Shaping a small helical binder for a tyrosine recombinase

The target, a tyrosine-type recombinase/integrase from Alphaproteobacteria: MGDASDATRRRKLSAAKSLLAYAAGTGVLTHNAGAAFRLERGRDTLNERILTREQVLAMIEAEMEPRKRALLDVLYRMGLRISEACALRWRDVTRRQQGGVASVFGKGNKTRAVQVPAKLYKQLVALRVDSGPDAPVVPGHDSRPLSHDAAHRIVKRAARRAGLSGAVSAHWLRHAHASHALDNNAPVHVVQATLGHASLATTTRYSHVREGDGSANYLD

The starting binder, a 68-residue minibinder: MEELFEEFMSLLEEAKENHDNLTDEEQKKIVKRLMNLAQHIPEYFEDDDDDDDVDDFLMDLIFSIFDR

A model of the two together, with the target as the first chain:
Amino acid sequence: MGDASDATRRRKLSAAKSLLAYAAGTGVLTHNAGAAFRLERGRDTLNERILTREQVLAMIEAEMEPRKRALLDVLYRMGLRISEACALRWRDVTRRQQGGVASVFGKGNKTRAVQVPAKLYKQLVALRVDSGPDAPVVPGHDSRPLSHDAAHRIVKRAARRAGLSGAVSAHWLRHAHASHALDNNAPVHVVQATLGHASLATTTRYSHVREGDGSANYLD
Amino acid sequence: MEELFEEFMSLLEEAKENHDNLTDEEQKKIVKRLMNLAQHIPEYFEDDDDDDDVDDFLMDLIFSIFDR
Repeated sequence: MGDASDATRRRKLSAAKSLLAYAAGTGVLTHNAGAAFRLERGRDTLNERILTREQVLAMIEAEMEPRKRALLDVLYRMGLRISEACALRWRDVTRRQQGGVASVFGKGNKTRAVQVPAKLYKQLVALRVDSGPDAPVVPGHDSRPLSHDAAHRIVKRAARRAGLSGAVSAHWLRHAHASHALDNNAPVHVVQATLGHASLATTTRYSHVREGDGSANYLD
Repeated sequence: MEELFEEFMSLLEEAKENHDNLTDEEQKKIVKRLMNLAQHIPEYFEDDDDDDDVDDFLMDLIFSIFDR
């Protein structure tokens, strides 16, 4: 019985998207011409709100269940959406000299190549029971595909266990991935592509990006 | 919410207007600043599934700074 709640939710989301799109399209809001917003000035220090590498590692290391730990590692180290992590199958992963490459099917029926760091790749292989190509890379109970709801609960519980804010959710792990990769000198367009936000213009402009480059390689 | 969203949009528009003049380091700082603001916007929606959709939309906006 979520019809009224769903309709209200869709209306709020649509309104927020419309307002964001409108503001982005019309240029700067009526701001003083002489006012300069410094990158480091703001309401709060940016780095203090995005999860630190240490906080993320604490979440992951506190999770004792190997398959749940693998979910957290995949979300952070590969920058995947929950839906993408749940859908990833071994047929989508190709072994490389070091680690692997995942062909991730994302938003808009587009695929992108995401690097699987060597340590993570070994971790995921160690969890694999079914050698079939359709086996989930991040398995749920009884080696079935992990549901979205279960994945969200795993993240929420891991954050709580690590003593982190109740606001922490899966998208915080993607933000941490991006922030930490940028701190380690990943180019912005590499991060953009890994997260699945590359536009046609960006893809064409960087079509010669070297094989094997991705923001997953910048987290160490 | 309204103040957080206004701050996000103000920074986004400023970044779009100046993107040609941003060094690589400035681009990284802007993305991180915008992500920190965007991280909290989904909290104002009631459904956890909405959080991913809202965040995905905000991240598209952030990276649109660099589309040309």

The site is largely helical. It includes the target's His171, Trp172 and His175 with nearby Ile50, a nonpolar stretch around Leu182, Val188 and Leu195, and the basic Arg81 and Lys107. All structures and binding effects here are predicted by computation, not measured. Each round makes two replacements in the template, the best binder so far, and is judged against it.

Problem: Round 1 puts leucine in place of Glu6, which has no lasting target contact, and glutamate in place of Asp60, which pairs with the target's Lys107 and hydrogen-bonds to its His197. What does the longer acid do?

Solution: The pair is predicted to be neutral, and the template stays. The binder shifts, and Glu60 loses the hydrogen bond but keeps the salt bridge, suggesting that charge matters more than exact length here.

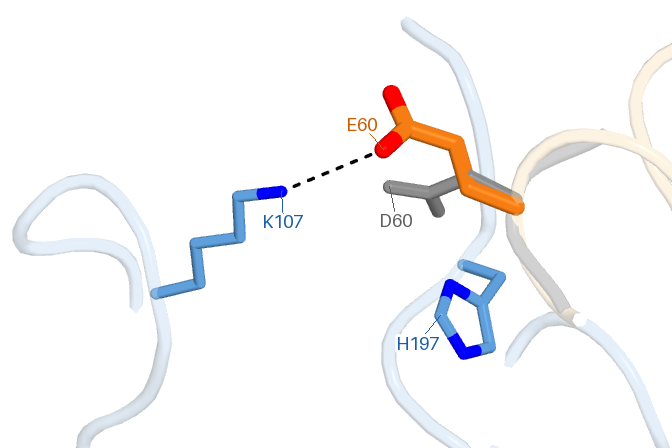
Glutamate in place of Asp60 near the target's Lys107 and His197, with the old side chain gray, the new one orange and target residues blue. The close-ups each come from a single predicted structure, whose polar contacts are dashed; the description keeps to bonds found in a majority of the models.

Problem: Round 2 tries aspartate in place of Glu17, which is free of the target, and asparagine in place of Asp50, which forms a salt bridge with the target's Arg9. Does that charge matter?

Solution: The predicted effect is neutral, so neither is kept. In a shifted pose, Asn50 rests against the target's Lys12, and the bridge appears dispensable.

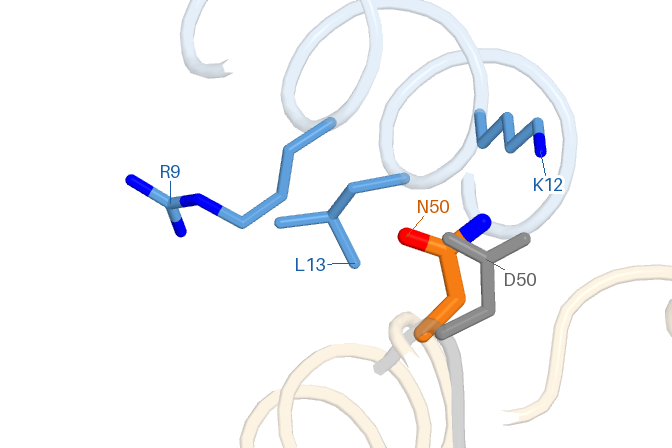
Asparagine in place of Asp50, with the target's Arg9, Lys12 and Leu13.

Problem: Round 3 has alanine in place of Glu14, which lies against the target's Phe37 and hydrogen-bonds to its backbone, and phenylalanine in place of Val31, which touches the target's Leu182. How does the binder fare?

Solution: Again the prediction is neutral, leaving the template unchanged. Ala14 loses contact, while Phe31 still meets Leu182, a nonpolar partner that seems to accept either size.

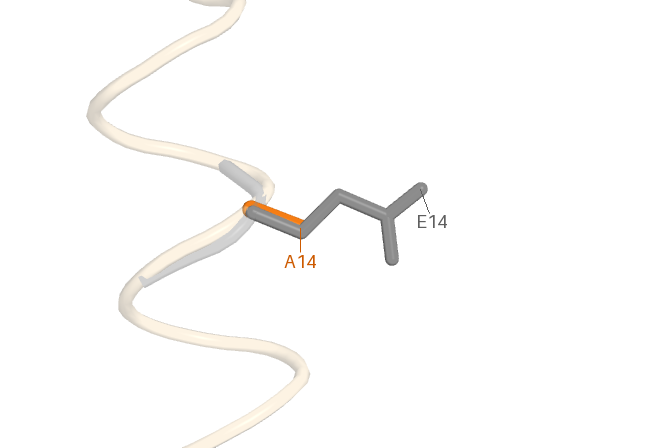
Alanine in place of Glu14, with the old binder laid onto the new pose and no target residue near enough to draw.

Problem: Round 4 puts glutamine in place of Asp50, the partner of the target's Arg9, and tyrosine in place of Asp55, which sits against the target's His171 and hydrogen-bonds to its His175. Is a ring welcome there?

Solution: This pair is predicted to be strongly deleterious and is dropped. Tyr55 retains both histidine contacts and Gln50 bonds to the backbone of the target's Asn32, but the binder moves and its Met35 loses a backbone bond to His175. The ring may crowd this area, though either replacement could be responsible.

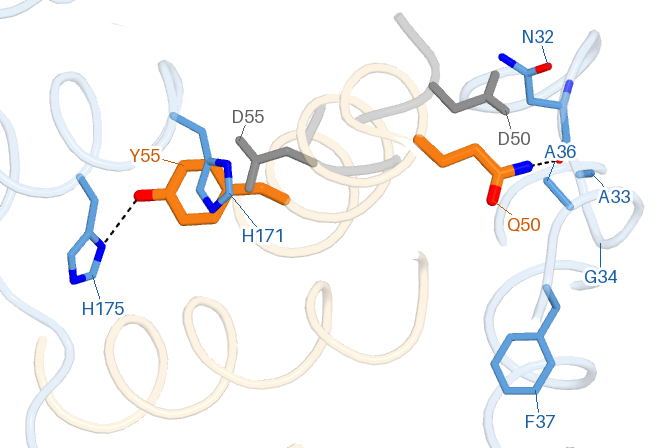
Tyrosine in place of Asp55 and glutamine in place of Asp50, with target residues including Asn32, His171 and His175.

Problem: Round 5 tests alanine in place of Val54, which grazes the target's Leu13, and aspartate in place of Phe63, which nestles among the target's Val188, Gln192, Leu195 and His197. What follows?

Solution: The variant is set aside with a strongly deleterious prediction. No reliable pose emerges, so its contacts are unknown. Exchanging a large ring for a charge on a greasy patch is the likelier cause.

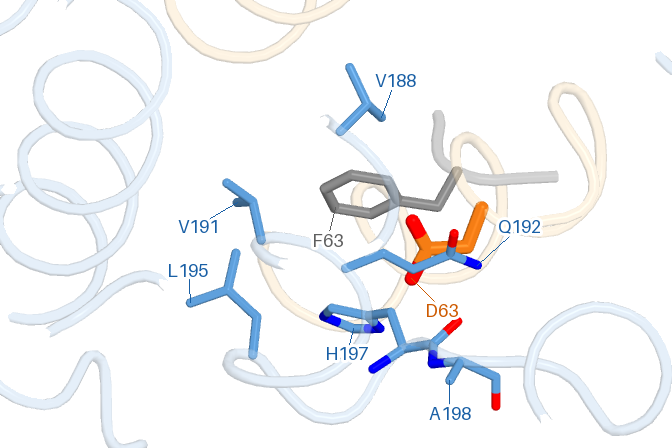
Aspartate in place of Phe63, laid onto the earlier pose near the target's Val188, Gln192, Leu195 and His197.

Problem: Round 6 uses glycine in place of Glu7, which pairs with the target's Arg43, and glutamate in place of Asp56, which pairs with the target's Arg81 and Lys107. Can one acid stand in for another?

Solution: The result is predicted to be deleterious, and the template holds. Glu56 keeps Arg81 but loses Lys107, and Gly7 gives up its bridge. Both losses may contribute, as may glycine's tendency to loosen helices.

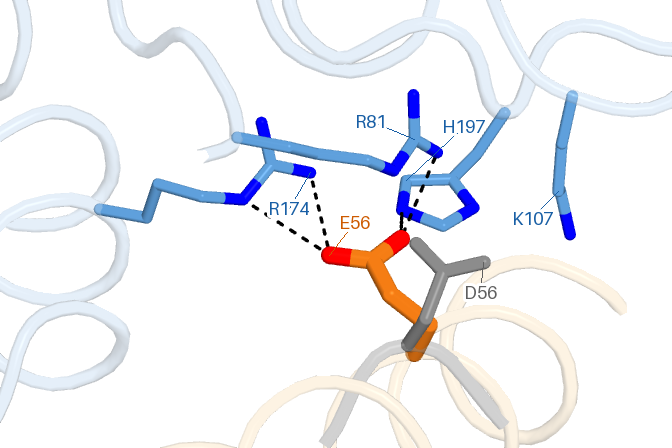
Glutamate in place of Asp56, with the target's Arg81, Lys107, Arg174 and His197.

Problem: Round 7 puts tryptophan in place of Glu14, beside the target's Phe37, and isoleucine in place of Lys29, which only brushes the target's Leu39. Does added nonpolar surface count?

Solution: These replacements are predicted to be neutral and are not retained. Trp14 settles against the target's Ala33 and Ile29 makes no lasting contact, so probably little of that surface is buried.

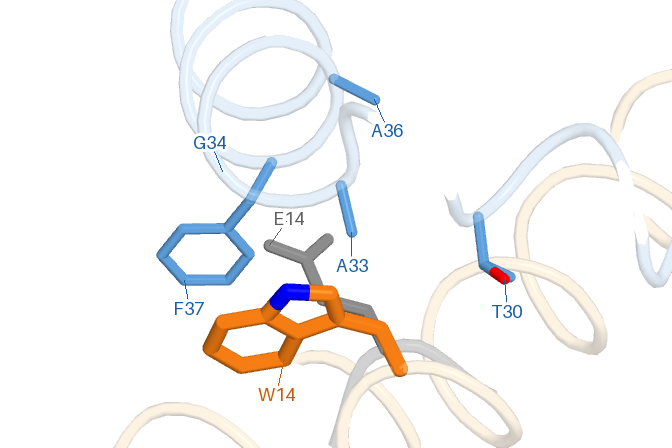
Tryptophan in place of Glu14, with target residues including Ala33 and Phe37.

Problem: Round 8 tries phenylalanine in place of Lys28, which leans on the target's Leu182, and lysine in place of Gln39, which fits against the target's Ile50, Trp172 and His175. How are they received?

Solution: A strongly deleterious effect is predicted, and both are discarded. Phe28 hardly reaches Leu182, and Lys39 bonds to the backbone of the target's Arg49 but leaves Ile50 and His175. A charge may sit poorly in this partly nonpolar pocket.

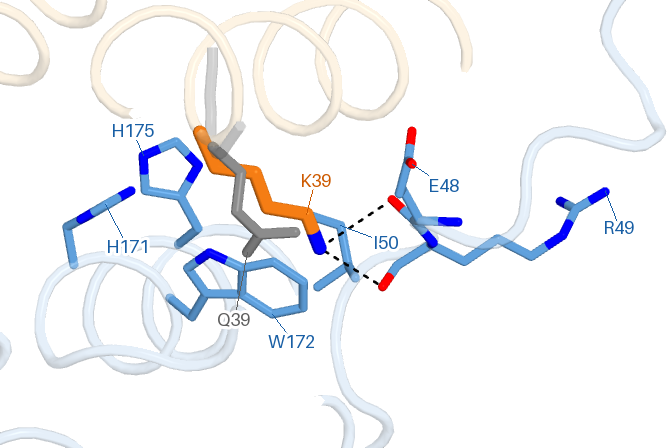
Lysine in place of Gln39, with target residues including Arg49, Ile50, Trp172 and His175.

Problem: Round 9 has leucine in place of Glu14, the neighbor of the target's Phe37, and glutamine in place of Asp56, held by the target's Arg81 and Lys107. What comes of removing both charges?

Solution: The pair is predicted to be deleterious, so the template remains. Leu14 meets the target's Ala35 and Ala36, while Gln56 trades its salt bridges for a hydrogen bond to the target's Arg174. As in round 6, this basic cluster may prefer aspartate.

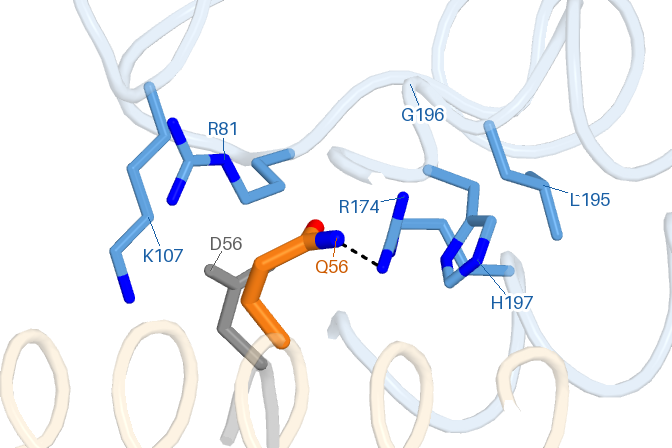
Glutamine in place of Asp56, with target residues including Arg81, Lys107 and Arg174.

Problem: Round 10 again takes leucine in place of Glu14, next to the target's Phe37, now with alanine in place of Ile30, which rests on the target's Leu39. What happens?

Solution: This too is predicted to be deleterious and is left behind. Leu14 merely skims the target's Ala35, and Ala30 loses contact. Since position 14 tolerates alanine and tryptophan, lost packing at 30 is a plausible cause, although leucine is not cleared.

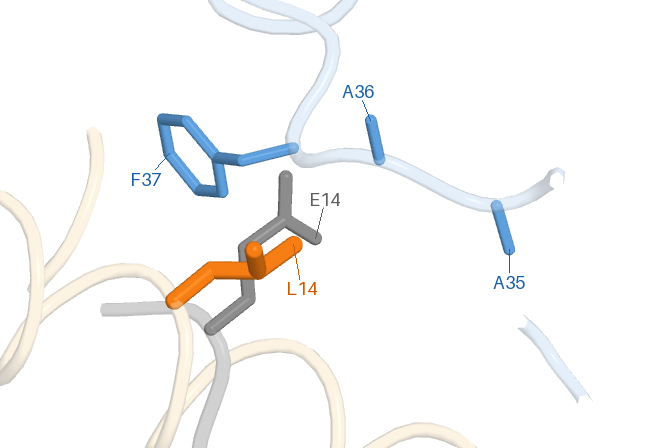
Leucine in place of Glu14, with the target's Ala35, Ala36 and Phe37.

Problem: Round 11 puts phenylalanine in place of Gln39, in the pocket by the target's Trp172, and glutamine in place of Asp50, which pairs with the target's Arg9. Does an aromatic side chain suit the pocket?

Solution: The prediction is strongly deleterious, and the template stands. Phe39 makes broad contact and Gln50 bonds to the target's Lys12, but the binder shifts, and its Lys32, Met35 and His40 lose interactions. The ring may be too bulky, though Gln50 also features in round 4.

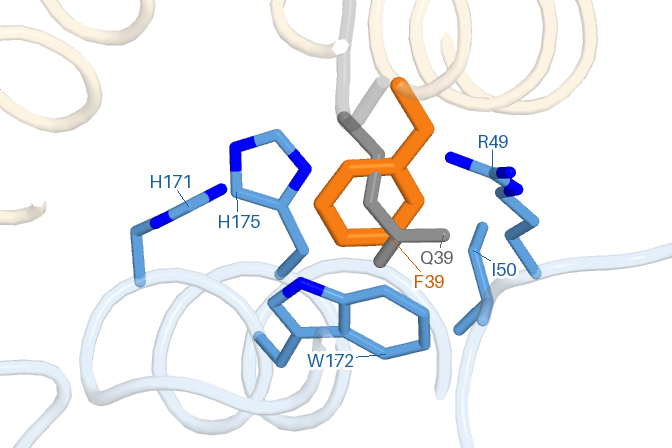
Phenylalanine in place of Gln39, with the target's Arg49, Ile50, His171, Trp172 and His175.

Problem: Round 12 combines tyrosine in place of Met35, which lies across the target's Ile50, His175, Ala178 and Ser179, with leucine in place of Gln39, beside the target's Trp172. How do they fit?

Solution: Together they are predicted to be strongly deleterious, so neither goes forward. Leu39 occupies the pocket, but Tyr35 loses Ile50 and Ser179. A rigid ring may be unable to follow the surface as methionine does.

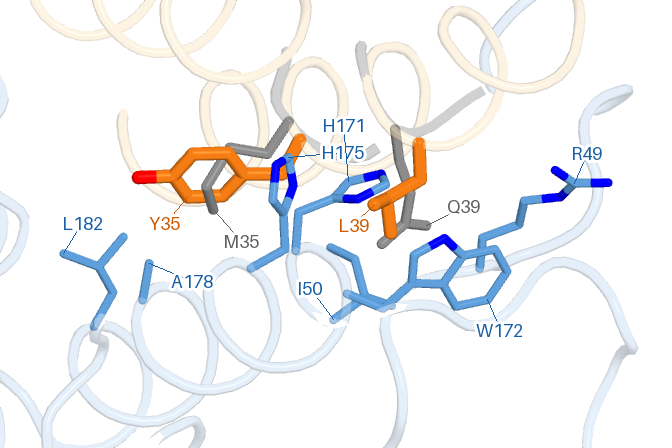
Leucine in place of Gln39 and tyrosine in place of Met35, with target residues including Ile50, Trp172, His175 and Ala178.

Problem: Round 13 tests asparagine in place of Glu13, which has no lasting contact, and histidine in place of Asp55, against the target's His171 and His175. What does a smaller ring do?

Solution: The variant is predicted to be strongly deleterious and is not adopted. Asn13 barely meets the target, His55 hydrogen-bonds to His171 instead of His175, and the binder's Met35 again loses its backbone bond. The echo of round 4 suggests that position 55 favors a small acid.

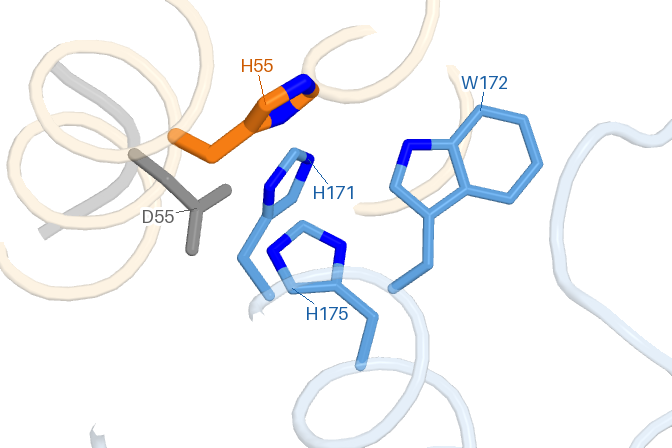
Histidine in place of Asp55, with the target's His171, Trp172 and His175.

Problem: Round 14 pairs arginine in place of Lys28, on the target's Leu182, with leucine in place of Gln39, against the target's Ile50, Trp172 and His175. What is the result?

Solution: This pair is predicted to be beneficial and becomes the template. Arg28 extends to the target's Asn185, while Leu39 keeps those pocket contacts and adds the target's Arg49. Leucine plausibly offers nonpolar packing without a ring's bulk, though the credit cannot be divided. Tyr35 now looks the likelier liability in round 12.

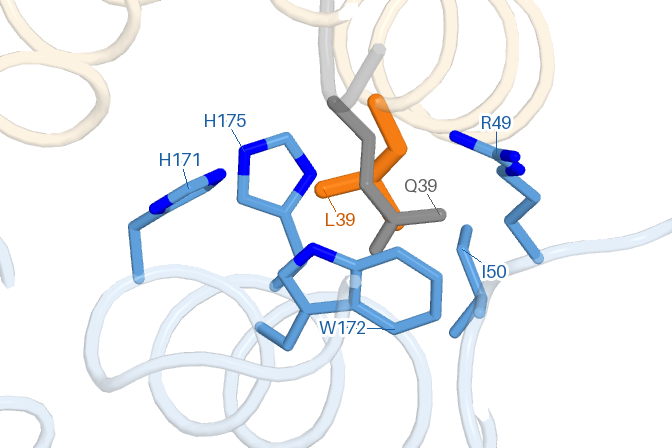
Leucine in place of Gln39, with the target's Arg49, Ile50, His171, Trp172 and His175.

Problem: Round 15 puts aspartate in place of Glu43 and histidine in place of Tyr44, neither of which holds steady contact with the target. Do they matter?

Solution: The effect is predicted to be neutral, and the round 14 template stays. Asp43 just grazes the target's Ala167 and His44 remains free, consistent with the small effect.

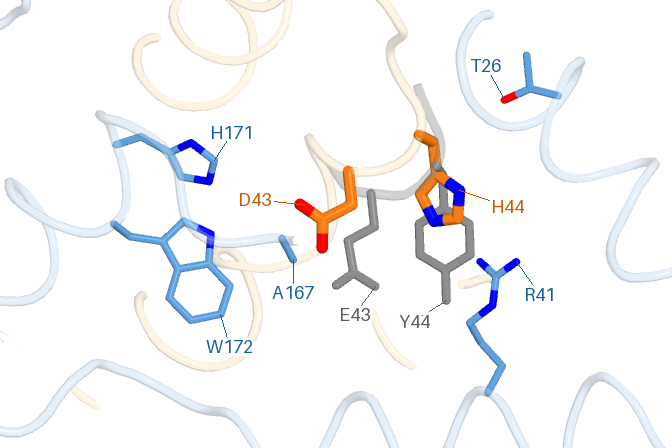
Aspartate in place of Glu43 and histidine in place of Tyr44, with the old binder laid onto the new pose and target residues including Ala167, His171 and Trp172.

Problem: Round 16 tries histidine in place of the unengaged Tyr44, with lysine in place of Asp51, which touches the target's His171. What does reversing a charge do?

Solution: The combination is predicted to be beneficial, and both replacements are kept. In a shifted pose, His44 meets the target's Leu39, and the binder's Asp48 and Asp49 engage the target's His152 and His148, respectively. Lys51 lies near the target's like-charged Lys156, so its own contacts do not explain the gain. It may ease repulsion within the binder's aspartate run.

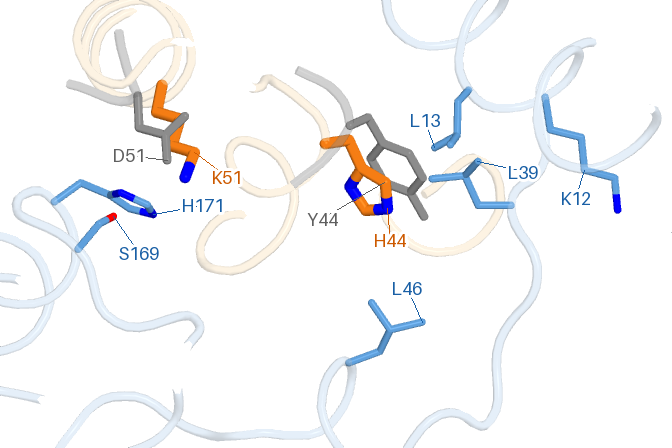
Lysine in place of Asp51 and histidine in place of Tyr44, with target residues including Leu39, Ser169 and His171.

The best design carries Arg28, Leu39, His44 and Lys51. It has a confidently modelled interface and is predicted to bind far better than the starting binder.

Its sequence is: MEELFEEFMSLLEEAKENHDNLTDEEQRKIVKRLMNLALHIPEHFEDDDDKDDVDDFLMDLIFSIFDR

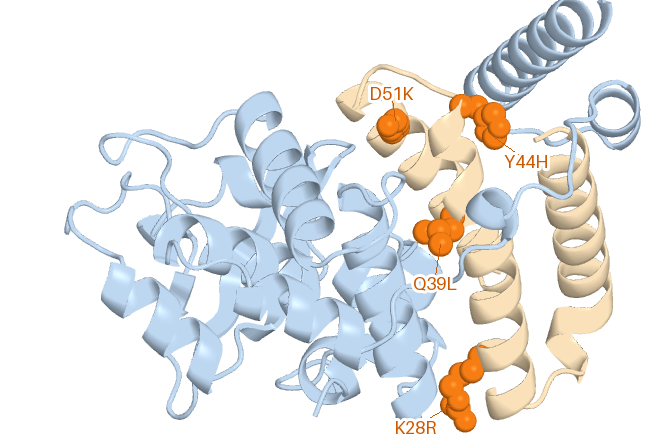
The final complex, with the target pale blue, the binder pale orange and side chains that differ from the start as orange spheres.

Because replacements come in pairs, the preferences at single positions are inferences. The predictions favor flexible or moderately sized nonpolar side chains at the center: the binder's Met35 and Leu39 against the target's Ile50, Trp172 and His175. They favor the binder's Phe63 on the target's Val188 and Leu195, and its Arg28 reaching over the target's Leu182. Among the binder's acids, they favor Asp55 beside the target's histidines, Asp56 facing the target's Arg81 and Lys107, and either acid at 60. His44 and Lys51 are favored together.

The predictions argue against rings at binder positions 28, 35, 39 and 55, charges at 39 and 63, lengthening or neutralizing Asp56, and trimming Ile30. Leucine at 14 and glutamine at 50 also warrant caution, since every variant carrying either is predicted to bind less well.